Biochemist: The target is a bAvd-like domain-containing protein from the Parcubacteria group.

Target sequence: MSNFTSKPPPPQQISIPIVEHITRLYSEIYQFGKKIPKRDRFGLLARIENYCLACLELSLEATFTKSQNKSFILDKLQIKIEIIKRLARLGWNLKIIEQAKYLELETRLQTISKMTTGWLKYLDQKSRN

Starting minibinder: MKDLEDLTDEEWDELAEQYFLEYMEMLMSMTPEQKEEFRKKAEEEAPNNPLAAVALMALAFAD

Backbone model:
Amino acid sequence: MSNFTSKPPPPQQISIPIVEHITRLYSEIYQFGKKIPKRDRFGLLARIENYCLACLELSLEATFTKSQNKSFILDKLQIKIEIIKRLARLGWNLKIIEQAKYLELETRLQTISKMTTGWLKYLDQKSRN
Amino acid sequence: MKDLEDLTDEEWDELAEQYFLEYMEMLMSMTPEQKEEFRKKAEEEAPNNPLAAVALMALAFAD
Repeated sequence: MSNFTSKPPPPQQISIPIVEHITRLYSEIYQFGKKIPKRDRFGLLARIENYCLACLELSLEATFTKSQNKSFILDKLQIKIEIIKRLARLGWNLKIIEQAKYLELETRLQTISKMTTGWLKYLDQKSRN
Repeated sequence: MKDLEDLTDEEWDELAEQYFLEYMEMLMSMTPEQKEEFRKKAEEEAPNNPLAAVALMALAFAD
């Protein structure tokens, strides 16, 4: 639990939680891909991996962009997160991704989605002043 | 680091955003009971600590 002190420490801007969650998502999918047939690894899974890398790039771009343009970047990030969710569900339906792995991935995708939406709401609230 | 009162508007905006993101991350791992304890503490501190107000925003947006 964080402390609410009157003298907060300086921010550590490089360590952004959403970037770490997306990095872990990619790593989990990459390691899973090693365990499935080539048809699926270079088909559906490669597509999912490419969207994950795009999400990572967008999250980093949002980190380094001044506030006016962050919302546009984060809107694009949210769309790609939704695409990944749909592709993962397709993998579950095709029995490429087992149920336990699918639920694990879906949980992380929900975390990333909630952080993205929260960041967008925060930026929207700030811009109304 | 400066006291909160000494920050420029730009310094405050960057700090508040960073803390907001950290609070969002923290809340994702909390049980409902832990969230309620955190909310009560943040409400208690908010009159004297604007970062507690940022924490209340994170609680509102984490759903």

Structural biologist: All structures and binding effects here are computed predictions rather than measurements.

Biochemist: Binder L4 has no steady contact, while E17 forms a salt bridge with target K70 and hydrogen bonds with W119 and the Y122 backbone. Should L4K+E17I be considered a predicted downgrade from the start?

Structural biologist: Yes, a large downgrade. No reliable complex emerges. Isoleucine cannot replace glutamate's charge or side-chain hydrogen bonds, a plausible cause, though L4K may contribute.

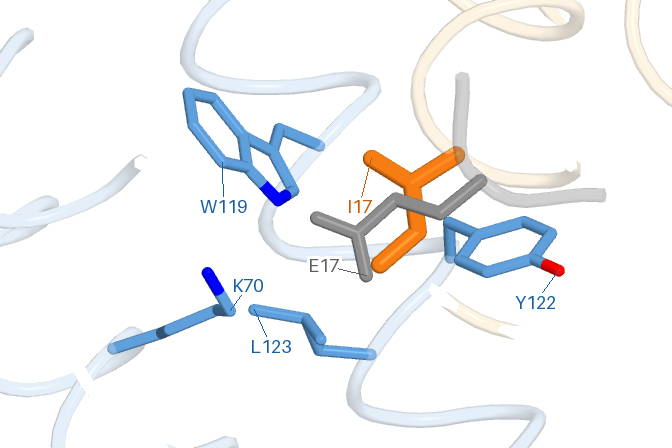
E17I near target K70, W119, Y122 and L123, with the old side chain gray, the new one orange and target residues blue. Each close-up shows one of several predicted models, with close polar atoms joined by dashes; only those that persist from model to model count as bonds in the text.

Biochemist: Binder D13 pairs with target K126, and Y19 rests on P8 and P9. In what direction, if any, would D13L+Y19T move predicted binding?

Structural biologist: Sharply downward, with the binder's placement uncertain. Losing a salt bridge, an aromatic ring against prolines, or both could be responsible.

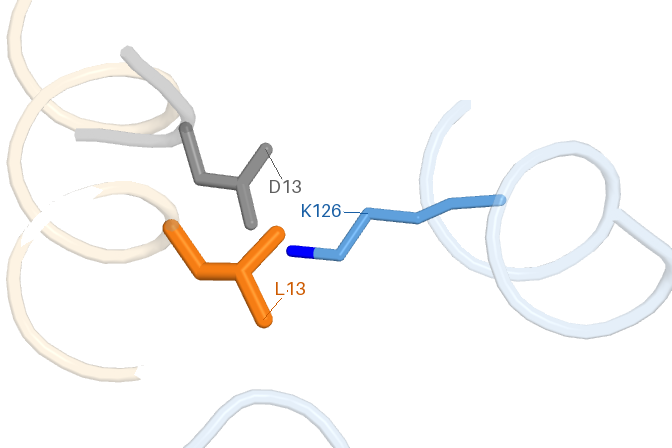
D13L beside target K126.

Biochemist: Binder N49 touches target F4 and hydrogen-bonds to its backbone; A62 has no stable partner. Is N49Q+A62L a predicted upgrade?

Structural biologist: No, more of a sidegrade. Q49 only grazes target F4 and T5, and L62 finds no partner, so that hydrogen bond seems dispensable. The starting design remains the running best.

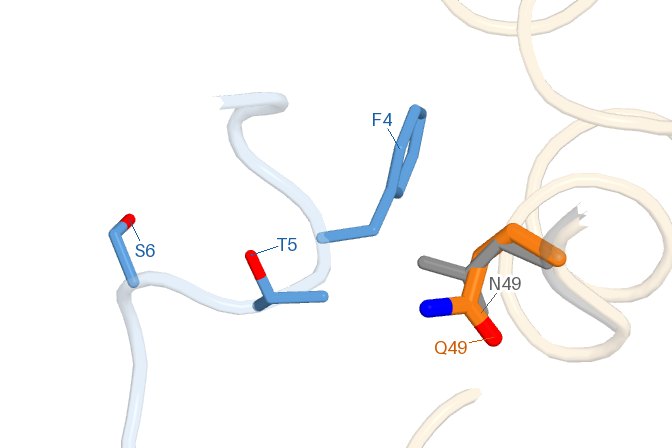
N49Q near target F4, T5 and S6.

Biochemist: Binder E25 touches target P17 and hydrogen-bonds to H21, while M57 lies against Y122 and Q125. Tell me whether E25Y+M57K leaves modelled binding better or worse.

Structural biologist: Worse. Y25 contacts target P17, H21 and M115 without the hydrogen bond, and K57 hardly reaches Y122. The added bulk may not compensate for those losses.

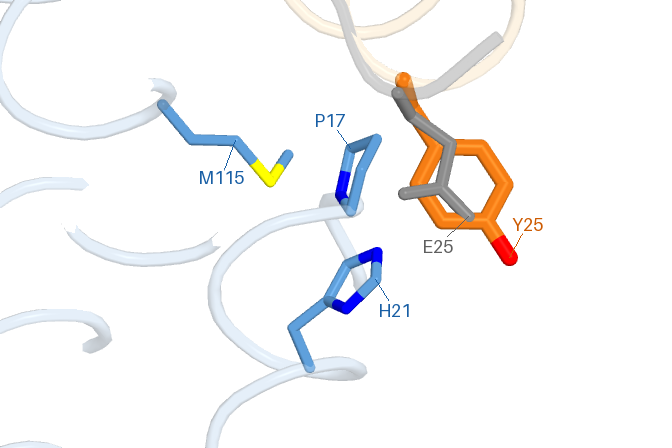
E25Y among target P17, H21 and M115.

Biochemist: Binder M1 touches target P9, E22 touches P17, and K41 touches F4; L4 is unengaged. Would M1G+L4F+E22V+K41E be a stronger or weaker candidate?

Structural biologist: Stronger, the predictions suggest, and it becomes the running best. Binder F4 lies along target S6, K7 and P8, while E41 hydrogen-bonds to S2 and N3. V22 keeps target P17, and G1 skims K7. A firmer hold on the target's N-terminal tail probably helps, though no substitution can be credited alone.

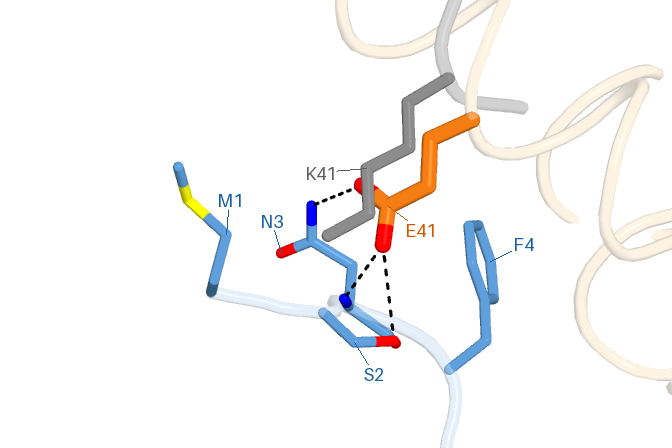
K41E beside target M1, S2, N3 and F4.

Biochemist: Binder F4 has that tail contact, Q18 hydrogen-bonds to the target's Q12 backbone, M26 brushes N3, and A52 touches target F4. F4N+Q18G+M26N+A52M: good idea or bad idea?

Structural biologist: Bad idea; predicted binding drops. The binder shifts, its N4 and N26 lack steady contacts, and G18 and M52 make only glancing ones. Removing the ring and crowding target F4 may both loosen the tail.

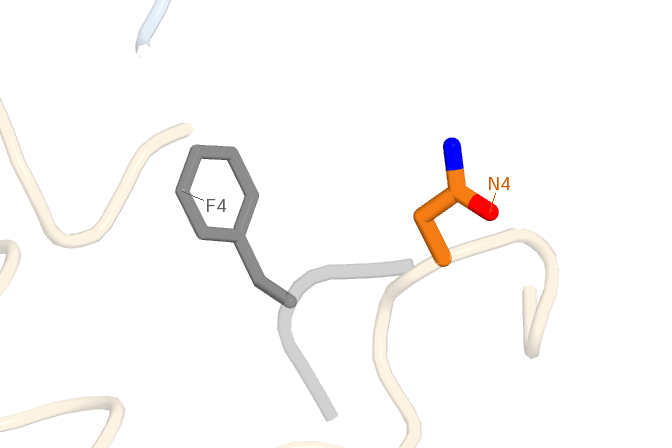
F4N, with the old binder laid onto the new pose and no target residue close enough to draw.

Biochemist: Binder Q18 still holds target Q12, and M57 touches Y122. Should Q18A+M57D count as a predicted downgrade?

Structural biologist: No, essentially a lateral move, so it is not kept. D57 disengages, but binder A18 and Y19 settle against target I14. That hydrophobic contact may offset the losses.

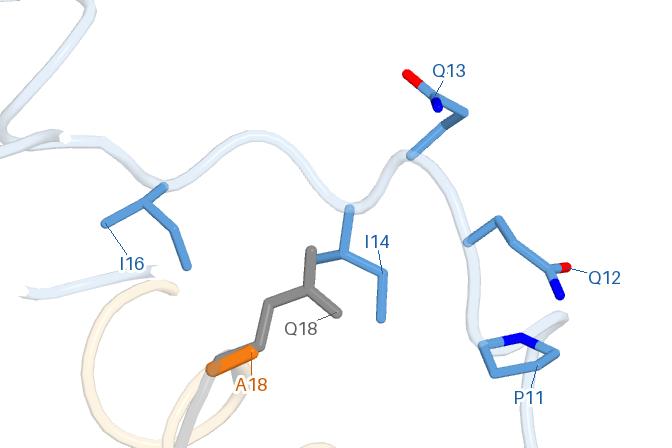
Q18A near target P11, Q12, Q13, I14 and I16.

Biochemist: Binder K2 grazes target K7 and P8, Y19 touches P9, E25 bonds to H21, and E41 to S2 and N3. Which way would K2R+Y19F+E25R+E41K move computed binding?

Structural biologist: Far downward. R2 and F19 preserve their contacts. R25 trades target H21 for a salt bridge with E20, and K41 retains only target F4. The lost hydrogen bonds are likely culprits.

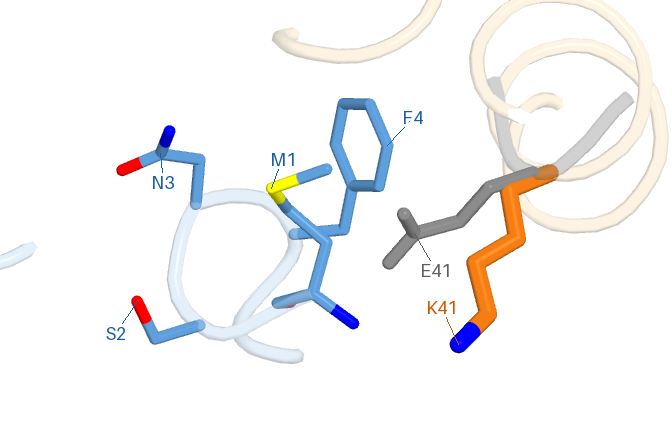
E41K beside target M1, S2, N3 and F4.

Biochemist: Binder E25 meets target P17 and H21, and F38 lies against N3 and F4. Is E25L+F38M expected to be an upgrade?

Structural biologist: No, a large downgrade, without a dependable binding pose. Leucine cannot hydrogen-bond to target H21, and methionine lacks a flat ring for the tail; either could matter.

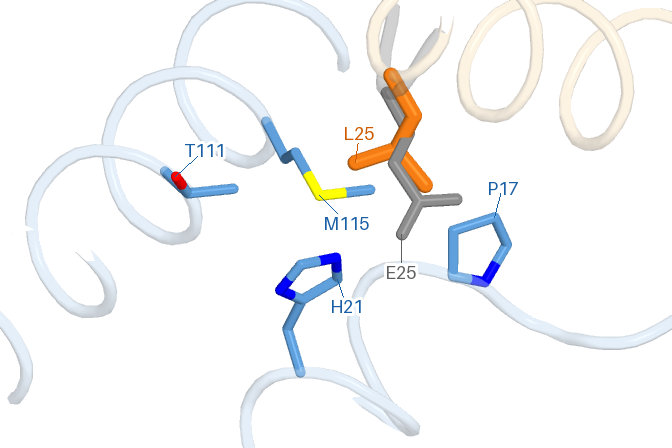
E25L among target P17, H21, T111 and M115.

Biochemist: Neither binder L27 nor E37 steadily touches the target. Does L27V+E37A leave predicted binding better or worse?

Structural biologist: Better, making this the running best. Neither new residue contacts the target. Elsewhere, binder Y23 bonds to the target's N3 backbone, and M24 and A62 reach K114. Any effect looks indirect, and the contacts do not reveal its origin.

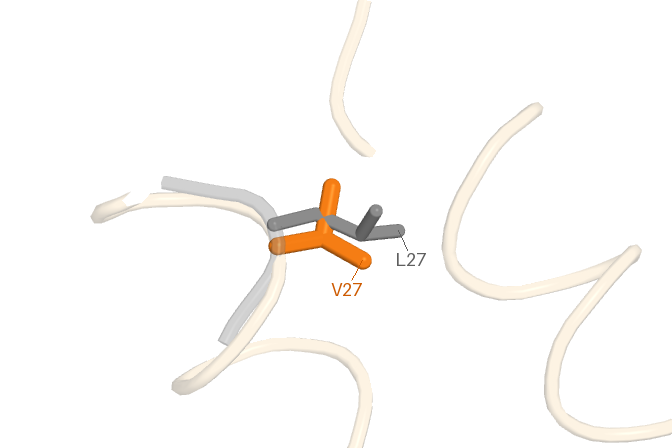
L27V, with no target residue close enough to draw.

Biochemist: Binder E25 bonds to target H21 but sits near the like-charged E20, and E45 touches target F4. Would E25R+E45P make a stronger or weaker candidate?

Structural biologist: Much weaker, by the predictions. R25 pairs with target E20, but loses H21 and approaches positive R24. P45 lets go of target F4, and other tail contacts disappear. Arginine may just exchange one repulsion for another, while proline may distort the binder's second helix.

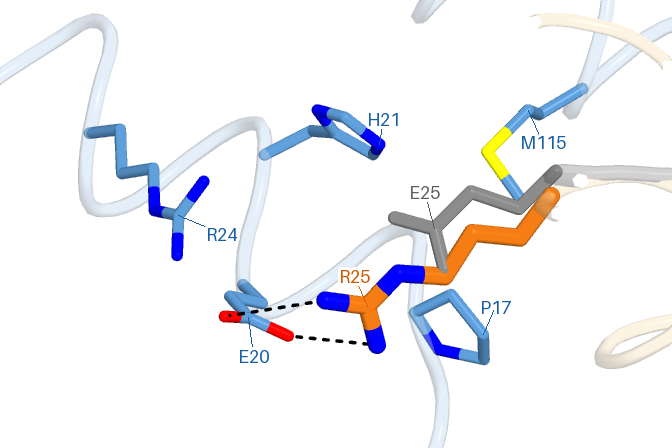
E25R among target P17, E20, H21, R24 and M115.

Biochemist: Binder K2 skims target K7 and P8, Y19 touches P9 and I14, A42 touches F4, and F61 touches K121 and Y122. K2R+Y19E+A42V+F61M: good or bad for binding?

Structural biologist: Bad; modelled binding falls. R2 stays marginal and V42 keeps target F4, but E19 loses I14 and M61 loses Y122. Binder E41 also weakens its hold on target N3. The two aromatic rings probably cover these surfaces better.

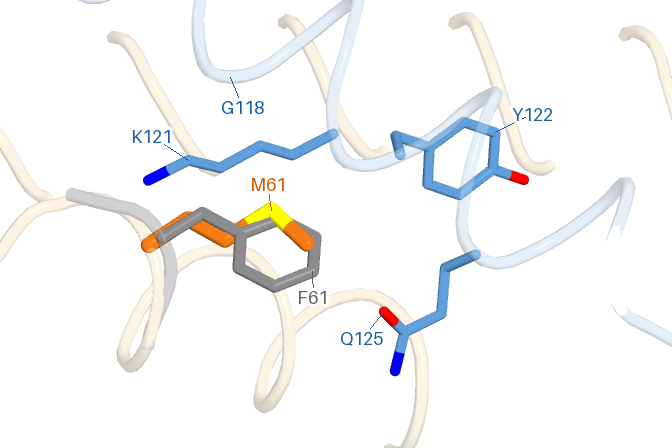
F61M near target G118, K121, Y122 and Q125.

Biochemist: Binder E25 still lies by target P17, E20 and H21, and M28 contacts T111, K114 and M115. Should E25S+M28L be considered a predicted downgrade?

Structural biologist: No, an upgrade, and the new running best. S25 keeps target P17 and the H21 hydrogen bond and adds M115, while L28 retains T111 and K114. Serine plausibly preserves the bond without repelling target E20, although leucine's share cannot be separated.

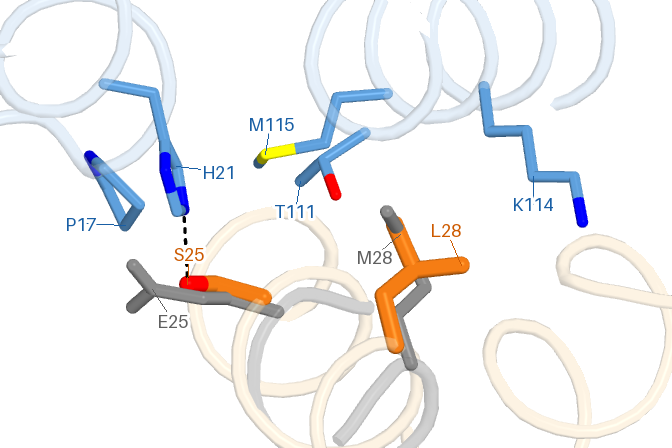
E25S+M28L against target P17, H21, T111, K114 and M115.

Biochemist: Binder A16 brushes target Y122, and M57 rests on Y122 and Q125. Where would A16Q+M57D take predicted binding?

Structural biologist: Downward. Q16 only grazes target Y122 and K126, and D57 again disengages. Unlike in Q18A+M57D, no new packing appears that might make up for methionine.

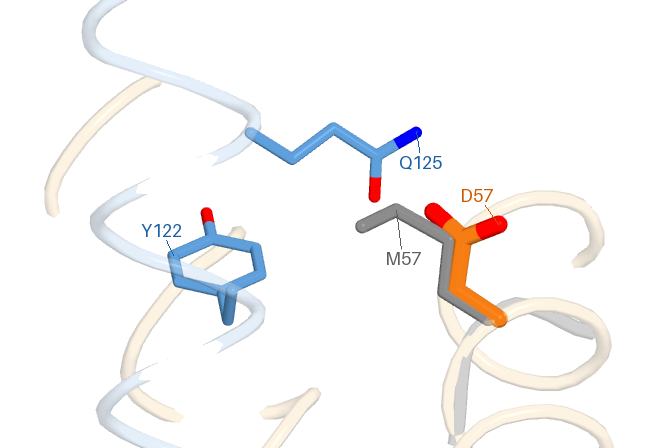
M57D near target Y122 and Q125.

Biochemist: Binder Q18 bonds to the target's Q12 backbone, Y19 touches P9 and Q12, M24 touches M115, and E41 bonds to S2 and N3. Is Q18Y+Y19H+M24Y+E41I a computed upgrade?

Structural biologist: No, a downgrade. Y18 and Y24 add target I16 and G118, but H19 scarcely meets P9 and I41 keeps only F4. Hydrogen bonds from binder positions 18, 25 and 41 vanish, which extra packing apparently cannot repay.

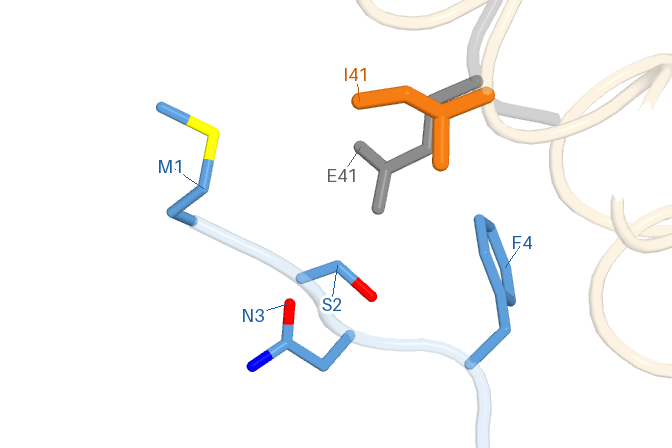
E41I beside target M1, S2, N3 and F4.

Biochemist: Binder L28 sits against target T111 and K114, and F61 against K121 and Y122. Tell me whether L28Q+F61L is expected to bind better or worse.

Structural biologist: Worse. Q28 keeps both neighbors, but L61 loses target Y122, as methionine did, and binder E17 loses its backbone hydrogen bond with Y122. The ring at 61 may matter, though greater polarity at 28 could also cost something.

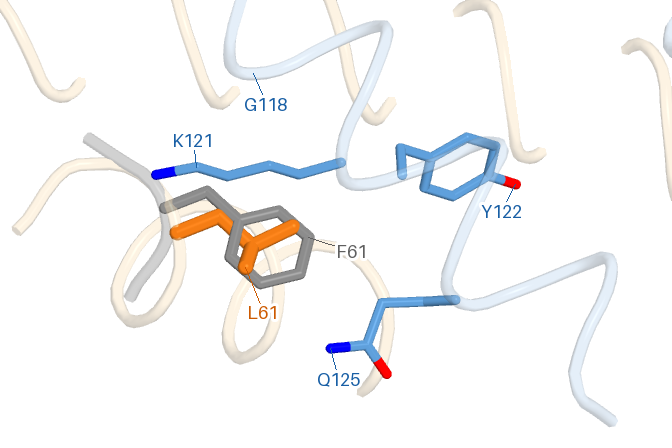
F61L near target G118, K121, Y122 and Q125.

Biochemist: Binder D3 forms a salt bridge with target K7, and F20 covers G118 and Y122. Would D3S+F20I be a stronger or weaker candidate?

Structural biologist: Neither; it seems equivalent in the predictions and is not adopted. S3 gives up the salt bridge. I20 keeps target Y122, while binder M24 takes over G118, suggesting that another hydrophobic side chain can serve at 20.

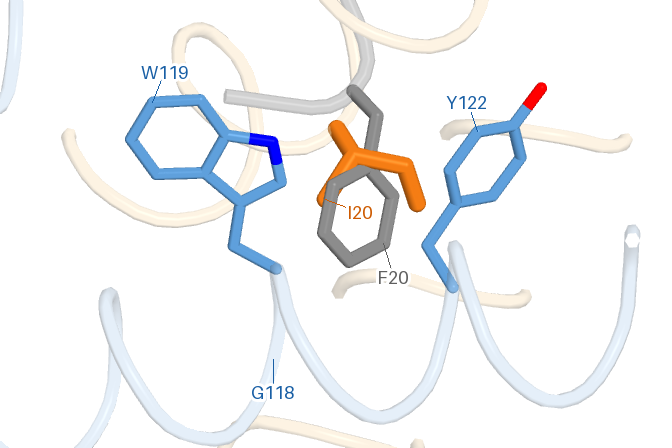
F20I near target G118, W119 and Y122.

Biochemist: Binder D13 now only grazes target Y122 and K126, while F20 lies on G118 and Y122. D13E+F20Q: good idea or bad?

Structural biologist: Bad idea; predicted affinity declines. E13 remains marginal, and Q20 touches target Y122 and hydrogen-bonds to the G118 backbone. Since isoleucine was tolerated, this patch probably prefers a nonpolar partner, though D13E may contribute.

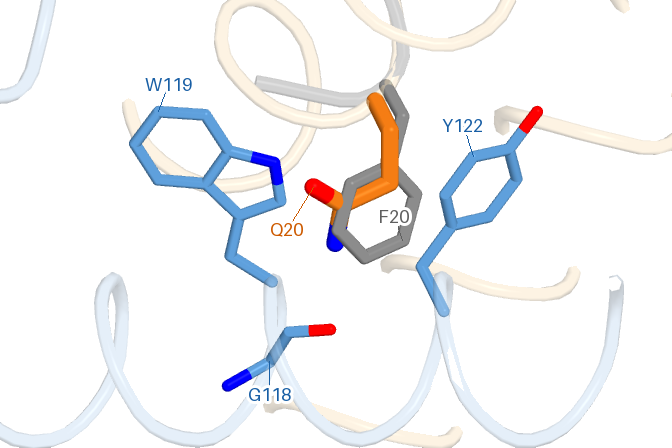
F20Q near target G118, W119 and Y122.

Biochemist: Which design comes out best overall?

Structural biologist: The one carrying M1G+L4F+E22V+K41E, L27V+E37A and E25S+M28L. It is predicted to bind far better than the start, with a confidently modelled interface.

Final sequence: GKDFEDLTDEEWDELAEQYFLVYMSMVLSMTPEQKEAFRKEAEEEAPNNPLAAVALMALAFAD

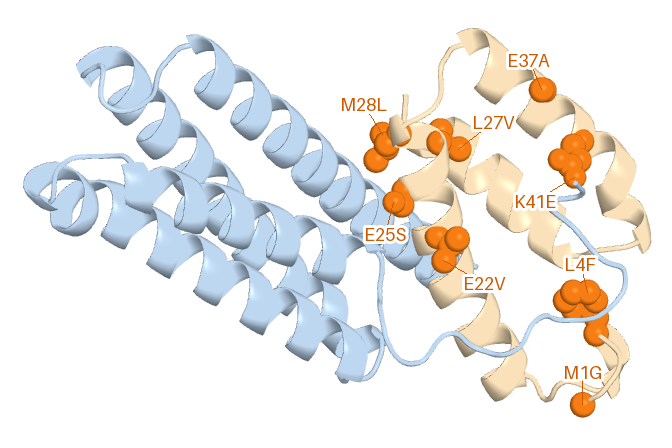
The final complex, with the target pale blue, the binder pale orange and side chains that differ from the start as orange spheres.

Biochemist: What does this target want from a binder?

Structural biologist: The predictions favor holding both its N-terminal tail and its helical face. For the tail, they favor aromatic binder residues at 4 and 19 along the proline-rich stretch, and glutamate at 41 to hydrogen-bond with target S2 and N3. Binder Y23, F38, A42, E45 and A52 enclose target F4.

On the helices, they favor binder E17 against target K70 and W119, hydrophobic side chains at 20, 21, 28 and 57, and phenylalanine at 61 beside target Y122. Position 25 seems to suit a small, neutral hydrogen-bonding partner for target H21.

They disfavor arginine, leucine or tyrosine at binder position 25, lysine or isoleucine at 41, glutamine at 20, proline at 45, and losing the rings at 4, 19 or 61. Because every variant combines substitutions, each individual preference remains an inference.